# Substitutions in a nanobody against a halobacterial DUF3194 protein

The target is a DUF3194 domain-containing protein from Halobacteria.

Target sequence: MPTAETVVNTAAEAAEGVIFSRYRQSTVRDIDITVTFENQILDVDIYLNVPEEASPEADAVIEDAITAAESAVDDLHAHSE

Starting nanobody, numbered sequentially rather than by an antibody scheme: QVQLQESGGGLVQPGGSLRLSCAASGSISEFNSMGWYRQDPGKGRELVALIFSGGRTIYAGSVKGRFTISRDNAKNTVYLEMSSLKPEDTAVYYCNAYSFVDEIGSEEFWGQGTQVTVSS

Computed backbone of the complex, before any changes:
Amino acid sequence: MPTAETVVNTAAEAAEGVIFSRYRQSTVRDIDITVTFENQILDVDIYLNVPEEASPEADAVIEDAITAAESAVDDLHAHSE
Amino acid sequence: QVQLQESGGGLVQPGGSLRLSCAASGSISEFNSMGWYRQDPGKGRELVALIFSGGRTIYAGSVKGRFTISRDNAKNTVYLEMSSLKPEDTAVYYCNAYSFVDEIGSEEFWGQGTQVTVSS
Repeated sequence: MPTAETVVNTAAEAAEGVIFSRYRQSTVRDIDITVTFENQILDVDIYLNVPEEASPEADAVIEDAITAAESAVDDLHAHSE
Repeated sequence: QVQLQESGGGLVQPGGSLRLSCAASGSISEFNSMGWYRQDPGKGRELVALIFSGGRTIYAGSVKGRFTISRDNAKNTVYLEMSSLKPEDTAVYYCNAYSFVDEIGSEEFWGQGTQVTVSS
């Protein structure tokens, strides 16, 4: 069974992967990925600050990053079961 | 520039299978990621699957275990193999890719879409 720490780290790493596949690190002014896993509920909250002219749009990237985090955690549980 | 063209859509019964293809007019090895999105009329596009240049994949929860994304760099093509199709999977499916263009972010490439209809 994966620990809560493993779940949180797995989710955060997946979300970062998406974000930095869309933006160079030098483009990102600030990033804060907050992941909690309590009572089997995964909660992912992302703050992302990039220049207004950056493409793609940050909200779309955040949505994809959350999907990636959820997918990675689901993969982790499938292999544990 | 690089163009993406989807194919393989169609009408299929529930429980059926389809394989979508996305052919690029140039090399796909330089993209940071490629993927599939889908869209119902009047709604935004929903992520279905992504594949990164290193081969890692992600899937939306609604398609996990039923859909598989893959790529063939030699053919410059990305595939979406869909099985156990449900009426809820009915949508226009779009192929998409991202590539860095400068210090500000990445350029998005989109295909024109292919219709998938799952109906009795």

All structures and outcomes here are computed, so every statement about binding is a prediction, not a measurement.

## Asparagine 32 to glycine, tyrosine 98 to aspartate, glutamate 108 to aspartate

In the starting binder, our first incumbent, Asn32 of CDR1 hydrogen-bonds to the backbone of target Ser21. In CDR3, Tyr98 rests against target Arg22 and Pro56, while Glu108 has no lasting contact.

The predicted effect of changing all three is strongly negative, and the incumbent stays. The mutant cannot be placed reliably on the target. Trimming two contacting side chains is a plausible cause, though this mutant cannot apportion blame.

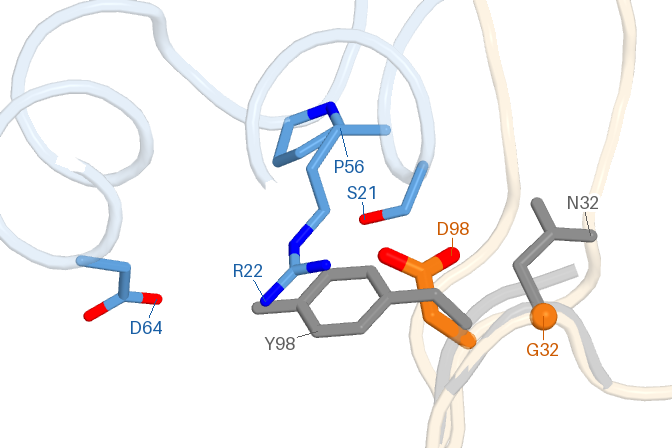
Tyrosine 98 to aspartate and asparagine 32 to glycine, overlaid on the earlier pose near target Ser21, Arg22 and Pro56, with old side chains gray, new ones orange and target residues blue. Only one of the repeated predictions is pictured each time, with dashes for its possible hydrogen bonds; the text follows the consensus of the predictions, so the two can differ.

## Tyrosine 59 to asparagine

Binder Tyr59, in CDR2, hydrogen-bonds to target Ser71 through its backbone.

The substitution is predicted to be beneficial, and this mutant becomes the incumbent. Asn59 only grazes target Ser71, Ala72 and Asp75, so any gain is probably indirect. Binder Ile58 moves from target Ala68 to Ala14 and Ala72, and binder Ile104 gains a backbone hydrogen bond with target Ser55, although framework Tyr37 loses its bond to target Asp64.

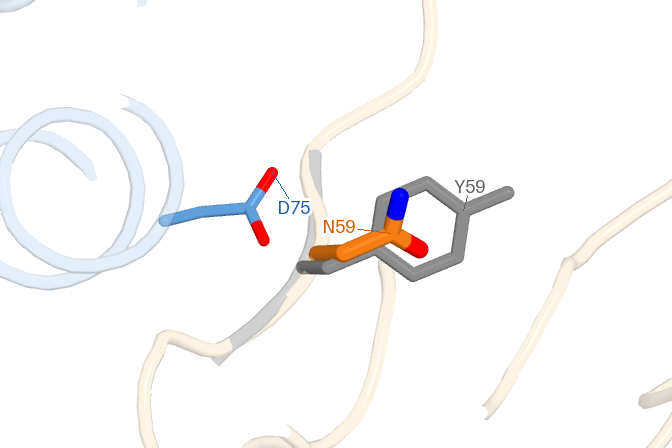
Tyrosine 59 to asparagine near target Asp75, with the two binders superposed.

## Phenylalanine 100 to isoleucine

The ring of binder Phe100, in CDR3, lies against target Tyr23 and Arg24.

Isoleucine here is predicted to be strongly deleterious, so the incumbent is kept. No dependable binding geometry emerges. A branched side chain may be unable to replace the flat ring in these particular surroundings.

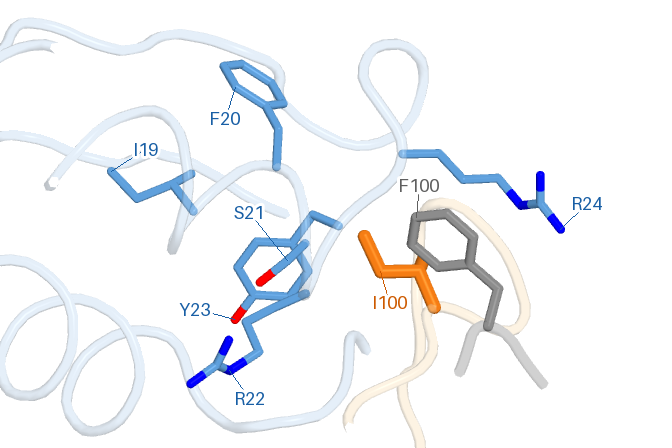
Phenylalanine 100 to isoleucine, overlaid on the earlier pose beside target Ile19 through Arg24.

## Leucine 50 to tyrosine, phenylalanine 100 to arginine

Binder Leu50, in CDR2, brushes target Val18 and Ala68, and Phe100 still meets target Tyr23 and Arg24.

The pair has a large negative predicted effect and is dropped. Its placement is uncertain. Tyrosine could crowd the target's helices, and arginine would bring positive charge close to target Arg22 and Arg24; either might be responsible.

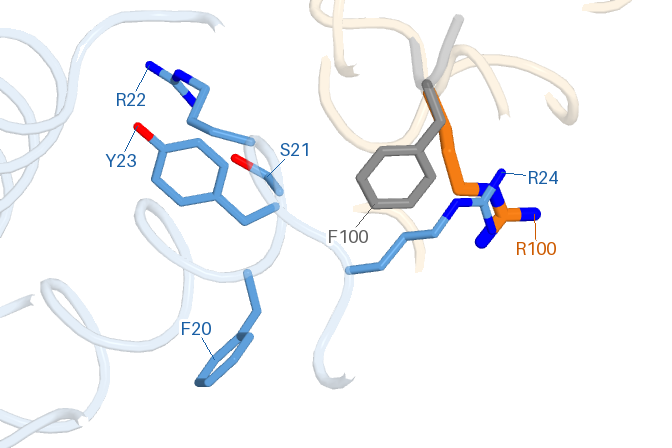
Phenylalanine 100 to arginine, overlaid on the earlier pose beside target Phe20 through Arg24.

## Asparagine 59 to tyrosine, isoleucine 104 to leucine

Binder Asn59 makes only glancing contacts. Ile104, in CDR3, touches target Thr27, Glu53 and Ala54 and shares a backbone hydrogen bond with target Ser55.

This mutant is predicted to be highly deleterious, leaving the incumbent in place. The model finds no convincing pose. Because Tyr59 simply restores the starting residue, suspicion falls on Leu104, whose different branching may unsettle the loop.

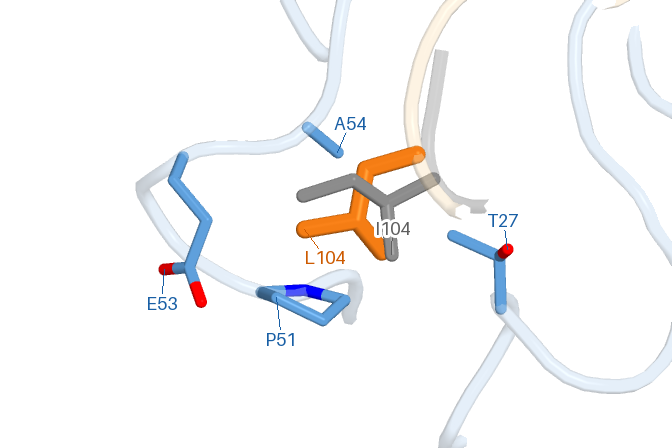
Isoleucine 104 to leucine near target Thr27, Pro51, Glu53 and Ala54.

## Isoleucine 58 to threonine

Binder Ile58, in CDR2, sits against target Ala14 and Ala72.

The predicted effect is sharply negative, and the incumbent holds. Thr58 touches target Ala68 instead. Binder Ser33 and Tyr37 regain hydrogen bonds to target Arg22 and Asp64, but binder Ile104 loses target Thr27 and Ser55. The smaller residue may not support the way this incumbent sits.

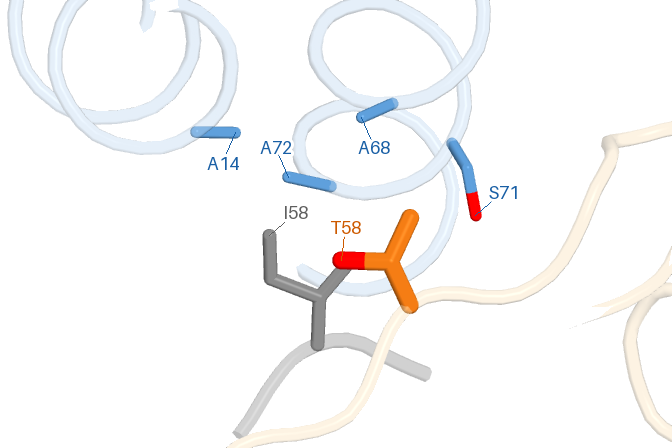
Isoleucine 58 to threonine among target Ala14, Ala68, Ser71 and Ala72.

## Tyrosine 98 to aspartate

In the incumbent, binder Tyr98 leans on target Arg22.

On its own, this substitution is predicted to be severely deleterious and is discarded. No reliable complex forms in the model, so it could account for the first mutant's result too. Aspartate beside arginine sounds attractive, but it removes a ring and adds negative charge against an acidic target.

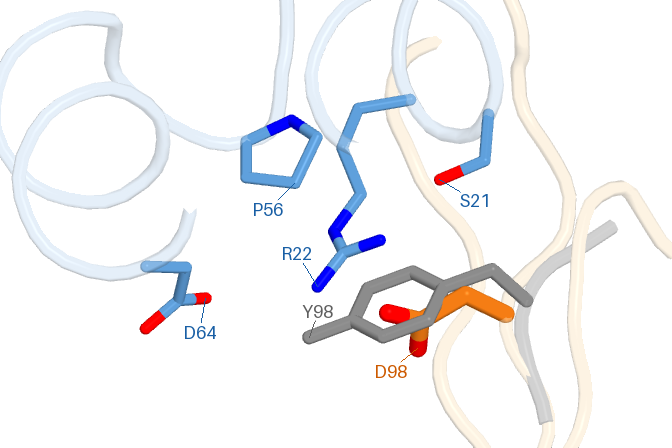
Tyrosine 98 to aspartate, overlaid on the earlier pose near target Ser21, Arg22, Pro56 and Asp64.

## Phenylalanine 52 to leucine, tyrosine 98 to histidine, phenylalanine 100 to isoleucine

Binder Phe52, in CDR2, covers target Gly17, Val18 and Ser21. Tyr98 contacts target Arg22, and Phe100 contacts target Tyr23 and Arg24.

Together the substitutions have a positive predicted effect, and all three enter the incumbent. Leu52 keeps only target Gly17. His98 hydrogen-bonds to target Arg22 and also reaches Pro56, while Ile100 lies along target Ser21 through Arg24. Binder Ser33 and Tyr37 bond to target Arg22 and Asp64, and binder Ile58 leaves target Ala14 and Ala72.

Ile100 fared badly alone, so its value depends on context. Shrinking the three aromatic residues together may let the binder settle differently, but none earns individual credit.

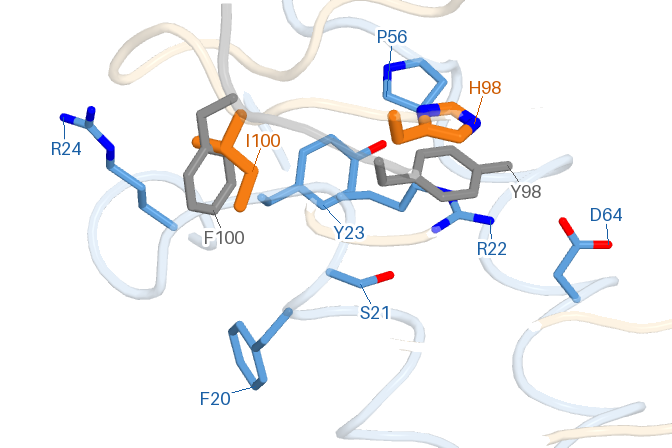
Phenylalanine 100 to isoleucine and tyrosine 98 to histidine near target Phe20 through Arg24, Pro56 and Asp64.

## Isoleucine 58 to threonine, isoleucine 104 to arginine

Binder Ile58 now rests on target Thr67 and Ala68. Ile104 touches target Glu53 and bonds backbone to backbone with target Ser55.

The combination is predicted to be beneficial and becomes the new incumbent. Thr58 retains both contacts and adds target Ser71. Arg104 keeps the contacts isoleucine had; its charge may suit the acidic target loop, though no salt bridge appears. Threonine's earlier result came from a different neighborhood, so either the changed setting or Arg104 could explain the reversal.

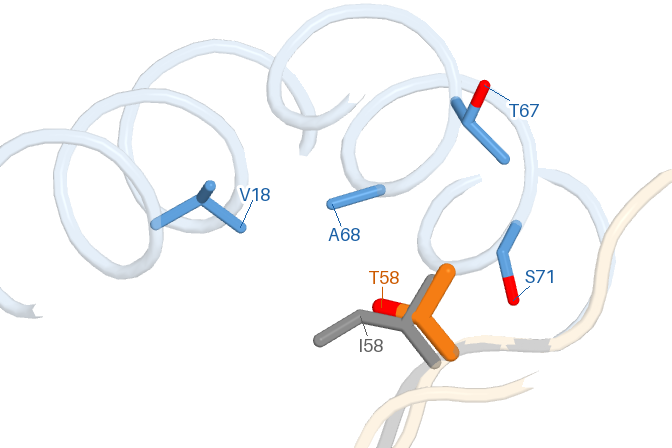
Isoleucine 58 to threonine beside target Val18, Thr67, Ala68 and Ser71.

## Threonine 58 to leucine, histidine 98 to glutamine

Binder Thr58 meets target Thr67, Ala68 and Ser71. His98 hydrogen-bonds to target Arg22 and contacts Pro56.

A large negative effect is predicted, and neither substitution is kept. Leu58 touches only target Ala68. Gln98 preserves the hydrogen bond but loses target Pro56, and binder Ser106 loses its backbone pairing with target Arg22. The hydrogen bond alone is apparently not enough, and shape may matter at both sites.

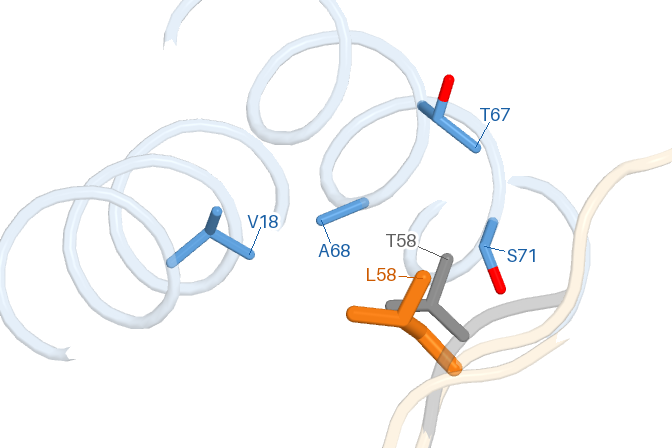
Threonine 58 to leucine beside target Val18, Thr67, Ala68 and Ser71.

## Asparagine 32 to glycine, isoleucine 100 to leucine, valine 101 to leucine

Binder Asn32 touches target Ser21, Ile100 spans target Ser21 through Arg24, and Val101 skims target Arg24.

This mutant is predicted to be deleterious, though less so than the earlier rejections, and the incumbent remains. Gly32 nearly loses its contact, while Leu100 keeps isoleucine's partners. Target Arg24 now bonds to the backbone of binder Leu101 and pairs with binder Asp102, while binder Glu103 loses target Arg24, Ser26 and Thr27. The exchange seems not to pay for itself.

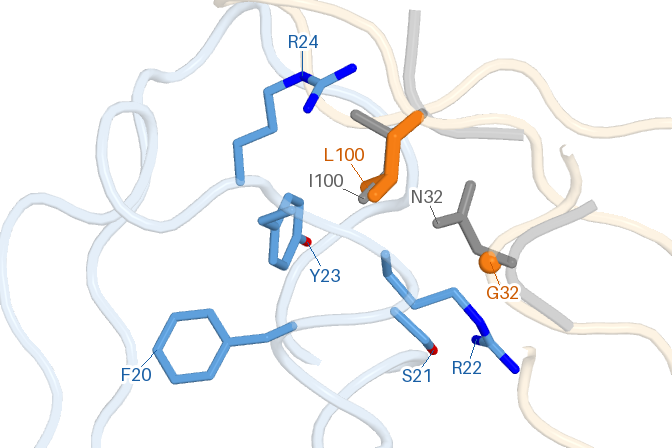
Isoleucine 100 to leucine and asparagine 32 to glycine near target Phe20 through Arg24.

## Serine 33 to tryptophan, arginine 56 to tryptophan

Binder Ser33, in CDR1, hydrogen-bonds to target Arg22, and Arg56, in CDR2, lies against target Ala14.

The predicted effect is strongly negative, so the incumbent stands. The mutant has no trustworthy placement. Tryptophan probably overfills the space serine occupied, but the substitution at 56 may contribute as well.

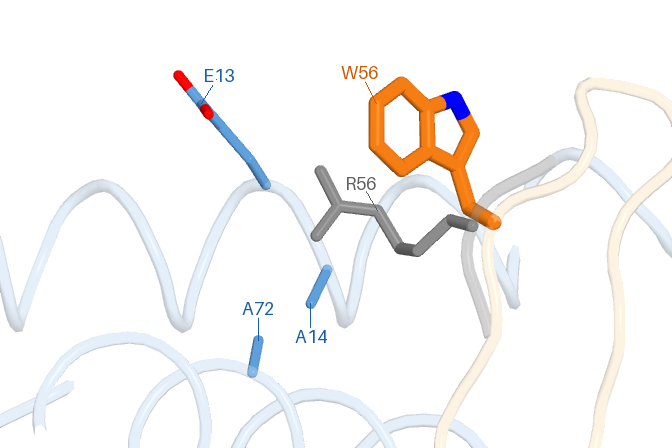
Arginine 56 to tryptophan, overlaid on the earlier pose near target Glu13, Ala14 and Ala72.

## Leucine 52 to phenylalanine, histidine 98 to asparagine, arginine 104 to isoleucine

Binder Leu52 touches target Gly17, His98 engages target Arg22 and Pro56, and Arg104 meets target Glu53 and Ser55.

These substitutions are predicted to be very deleterious and are set aside. The binder shifts: Phe52 contacts target Phe20 and Ser21, Asn98 target Ser21 and Arg22, and Ile104 target Pro51 and Glu53. Binder Ser33 and Tyr37 lose their bonds to target Arg22 and Asp64. Phe52 again accompanies Ile100 in a poor mutant, hinting at a mismatch, although the lost ring at 98 could also matter.

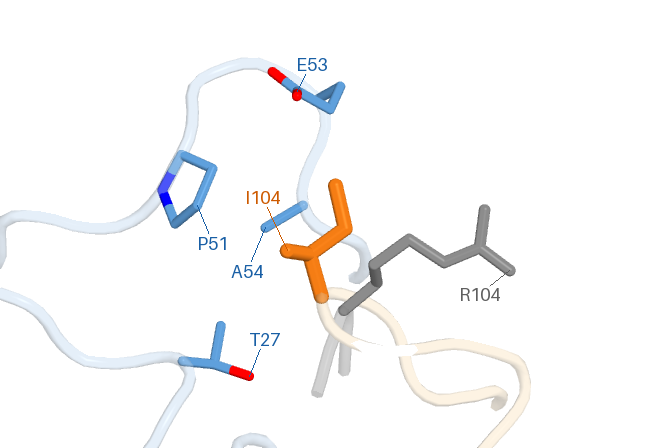
Arginine 104 to isoleucine near target Thr27, Pro51, Glu53 and Ala54.

## Glycine 105 to arginine

Binder Gly105, in CDR3, passes lightly by target Arg22, Tyr23, Thr27 and Ser55.

Arginine has a large negative predicted effect and is not adopted. It only grazes target Ser55, while binder Ser106 loses its hydrogen bonds to target Arg22 and binder Glu103 loses its salt bridge with target Arg24. Glycine's small size or flexibility probably lets its neighbors reach their partners.

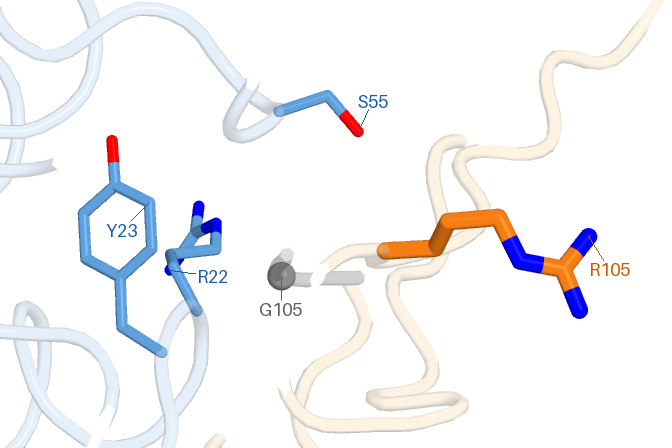
Glycine 105 to arginine near target Arg22, Tyr23 and Ser55.

## Isoleucine 100 to tryptophan, serine 106 to glutamine

Binder Ile100 runs along target Ser21 through Arg24. Ser106, in CDR3, pairs its backbone with target Arg22 and Ser55, and its side chain bonds to the backbone of that arginine.

Predicted to be strongly deleterious, this mutant leaves the incumbent unchanged. Trp100 touches only target Tyr23 and Arg24, Gln106 makes no persistent contact, and binder Glu103 loses its polar partners. The added bulk likely lifts CDR3 away.

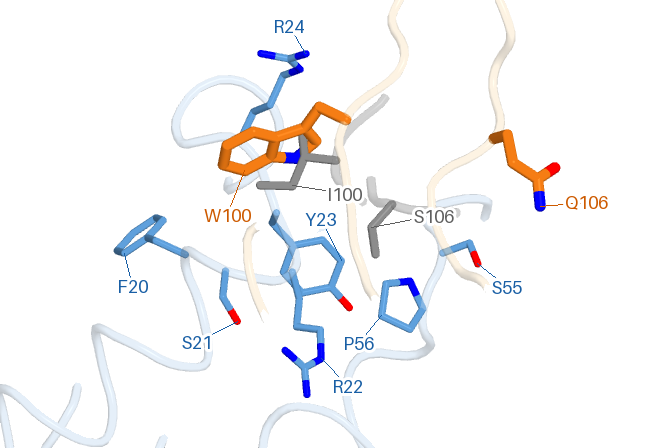
Isoleucine 100 to tryptophan and serine 106 to glutamine near target Phe20 through Arg24, Ser55 and Pro56.

## Glutamate 103 to lysine, serine 106 to valine

Binder Glu103 forms a salt bridge with target Arg24 and hydrogen-bonds to target Ser26 and, through its backbone, Thr27. Ser106 links target Arg22 and Ser55.

The predicted effect is again very negative, and the incumbent is retained. Lys103 finds no steady partner, while Val106 touches target Arg22 and Pro56 without hydrogen bonding. Binder Arg104 also loses its bond to target Ser55. Charge reversal and the missing hydroxyl are both plausible causes.

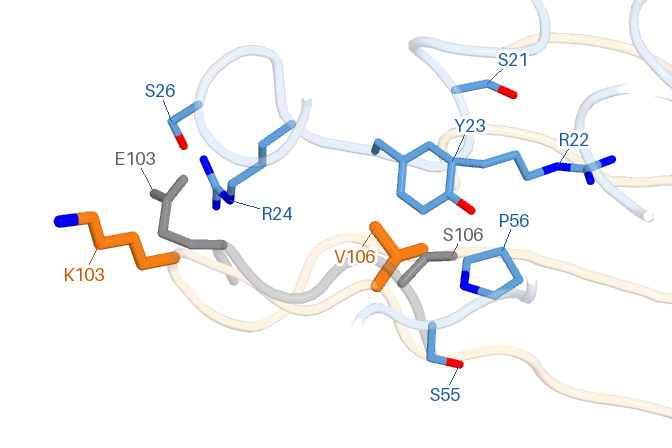
Serine 106 to valine and glutamate 103 to lysine near target Ser21 through Arg24, Ser26, Ser55 and Pro56.

## The resulting nanobody

The best design overall carries Leu52, Thr58, Asn59, His98, Ile100 and Arg104. It is predicted to be far better than the start, with a confidently modelled interface.

Final sequence: QVQLQESGGGLVQPGGSLRLSCAASGSISEFNSMGWYRQDPGKGRELVALILSGGRTTNAGSVKGRFTISRDNAKNTVYLEMSSLKPEDTAVYYCNAHSIVDERGSEEFWGQGTQVTVSS

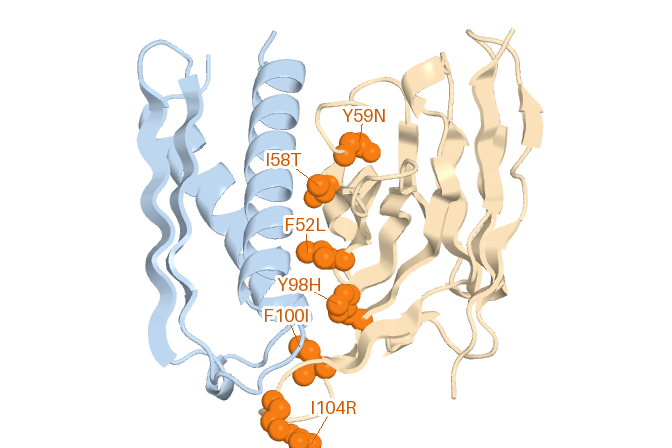
The final complex, with the target pale blue, the binder pale orange and side chains that differ from the start as orange spheres.

## What this target wants from a binder

The predictions favor a close fit around target Ser21 through Arg24. On the binder, that means small, polar Ser33 and the compact ring of His98 at target Arg22, hydrophobic Ile100 along the stretch, and acidic Glu103 opposite target Arg24. Gly105 appears to leave room for binder Arg104 and Ser106 to hydrogen-bond to the target's backbone.

Against the target's helices, the favored residues are modest in size: binder Leu52 at target Gly17, binder Thr58 at target Thr67, Ala68 and Ser71, and asparagine rather than tyrosine at binder position 59. The framework contributes too, with Tyr37 and Leu47 meeting target Asp64 and Lys64 pairing with target Asp74.

The predictions disfavor aspartate at binder position 98 and arginine at 105. Less certainly, since these came in combinations, they disfavor bulk at 33 or 106 and positive charge at 100 or 103. Ile100 and Thr58 are favored only alongside other substitutions, so judge each side chain together with its neighbors.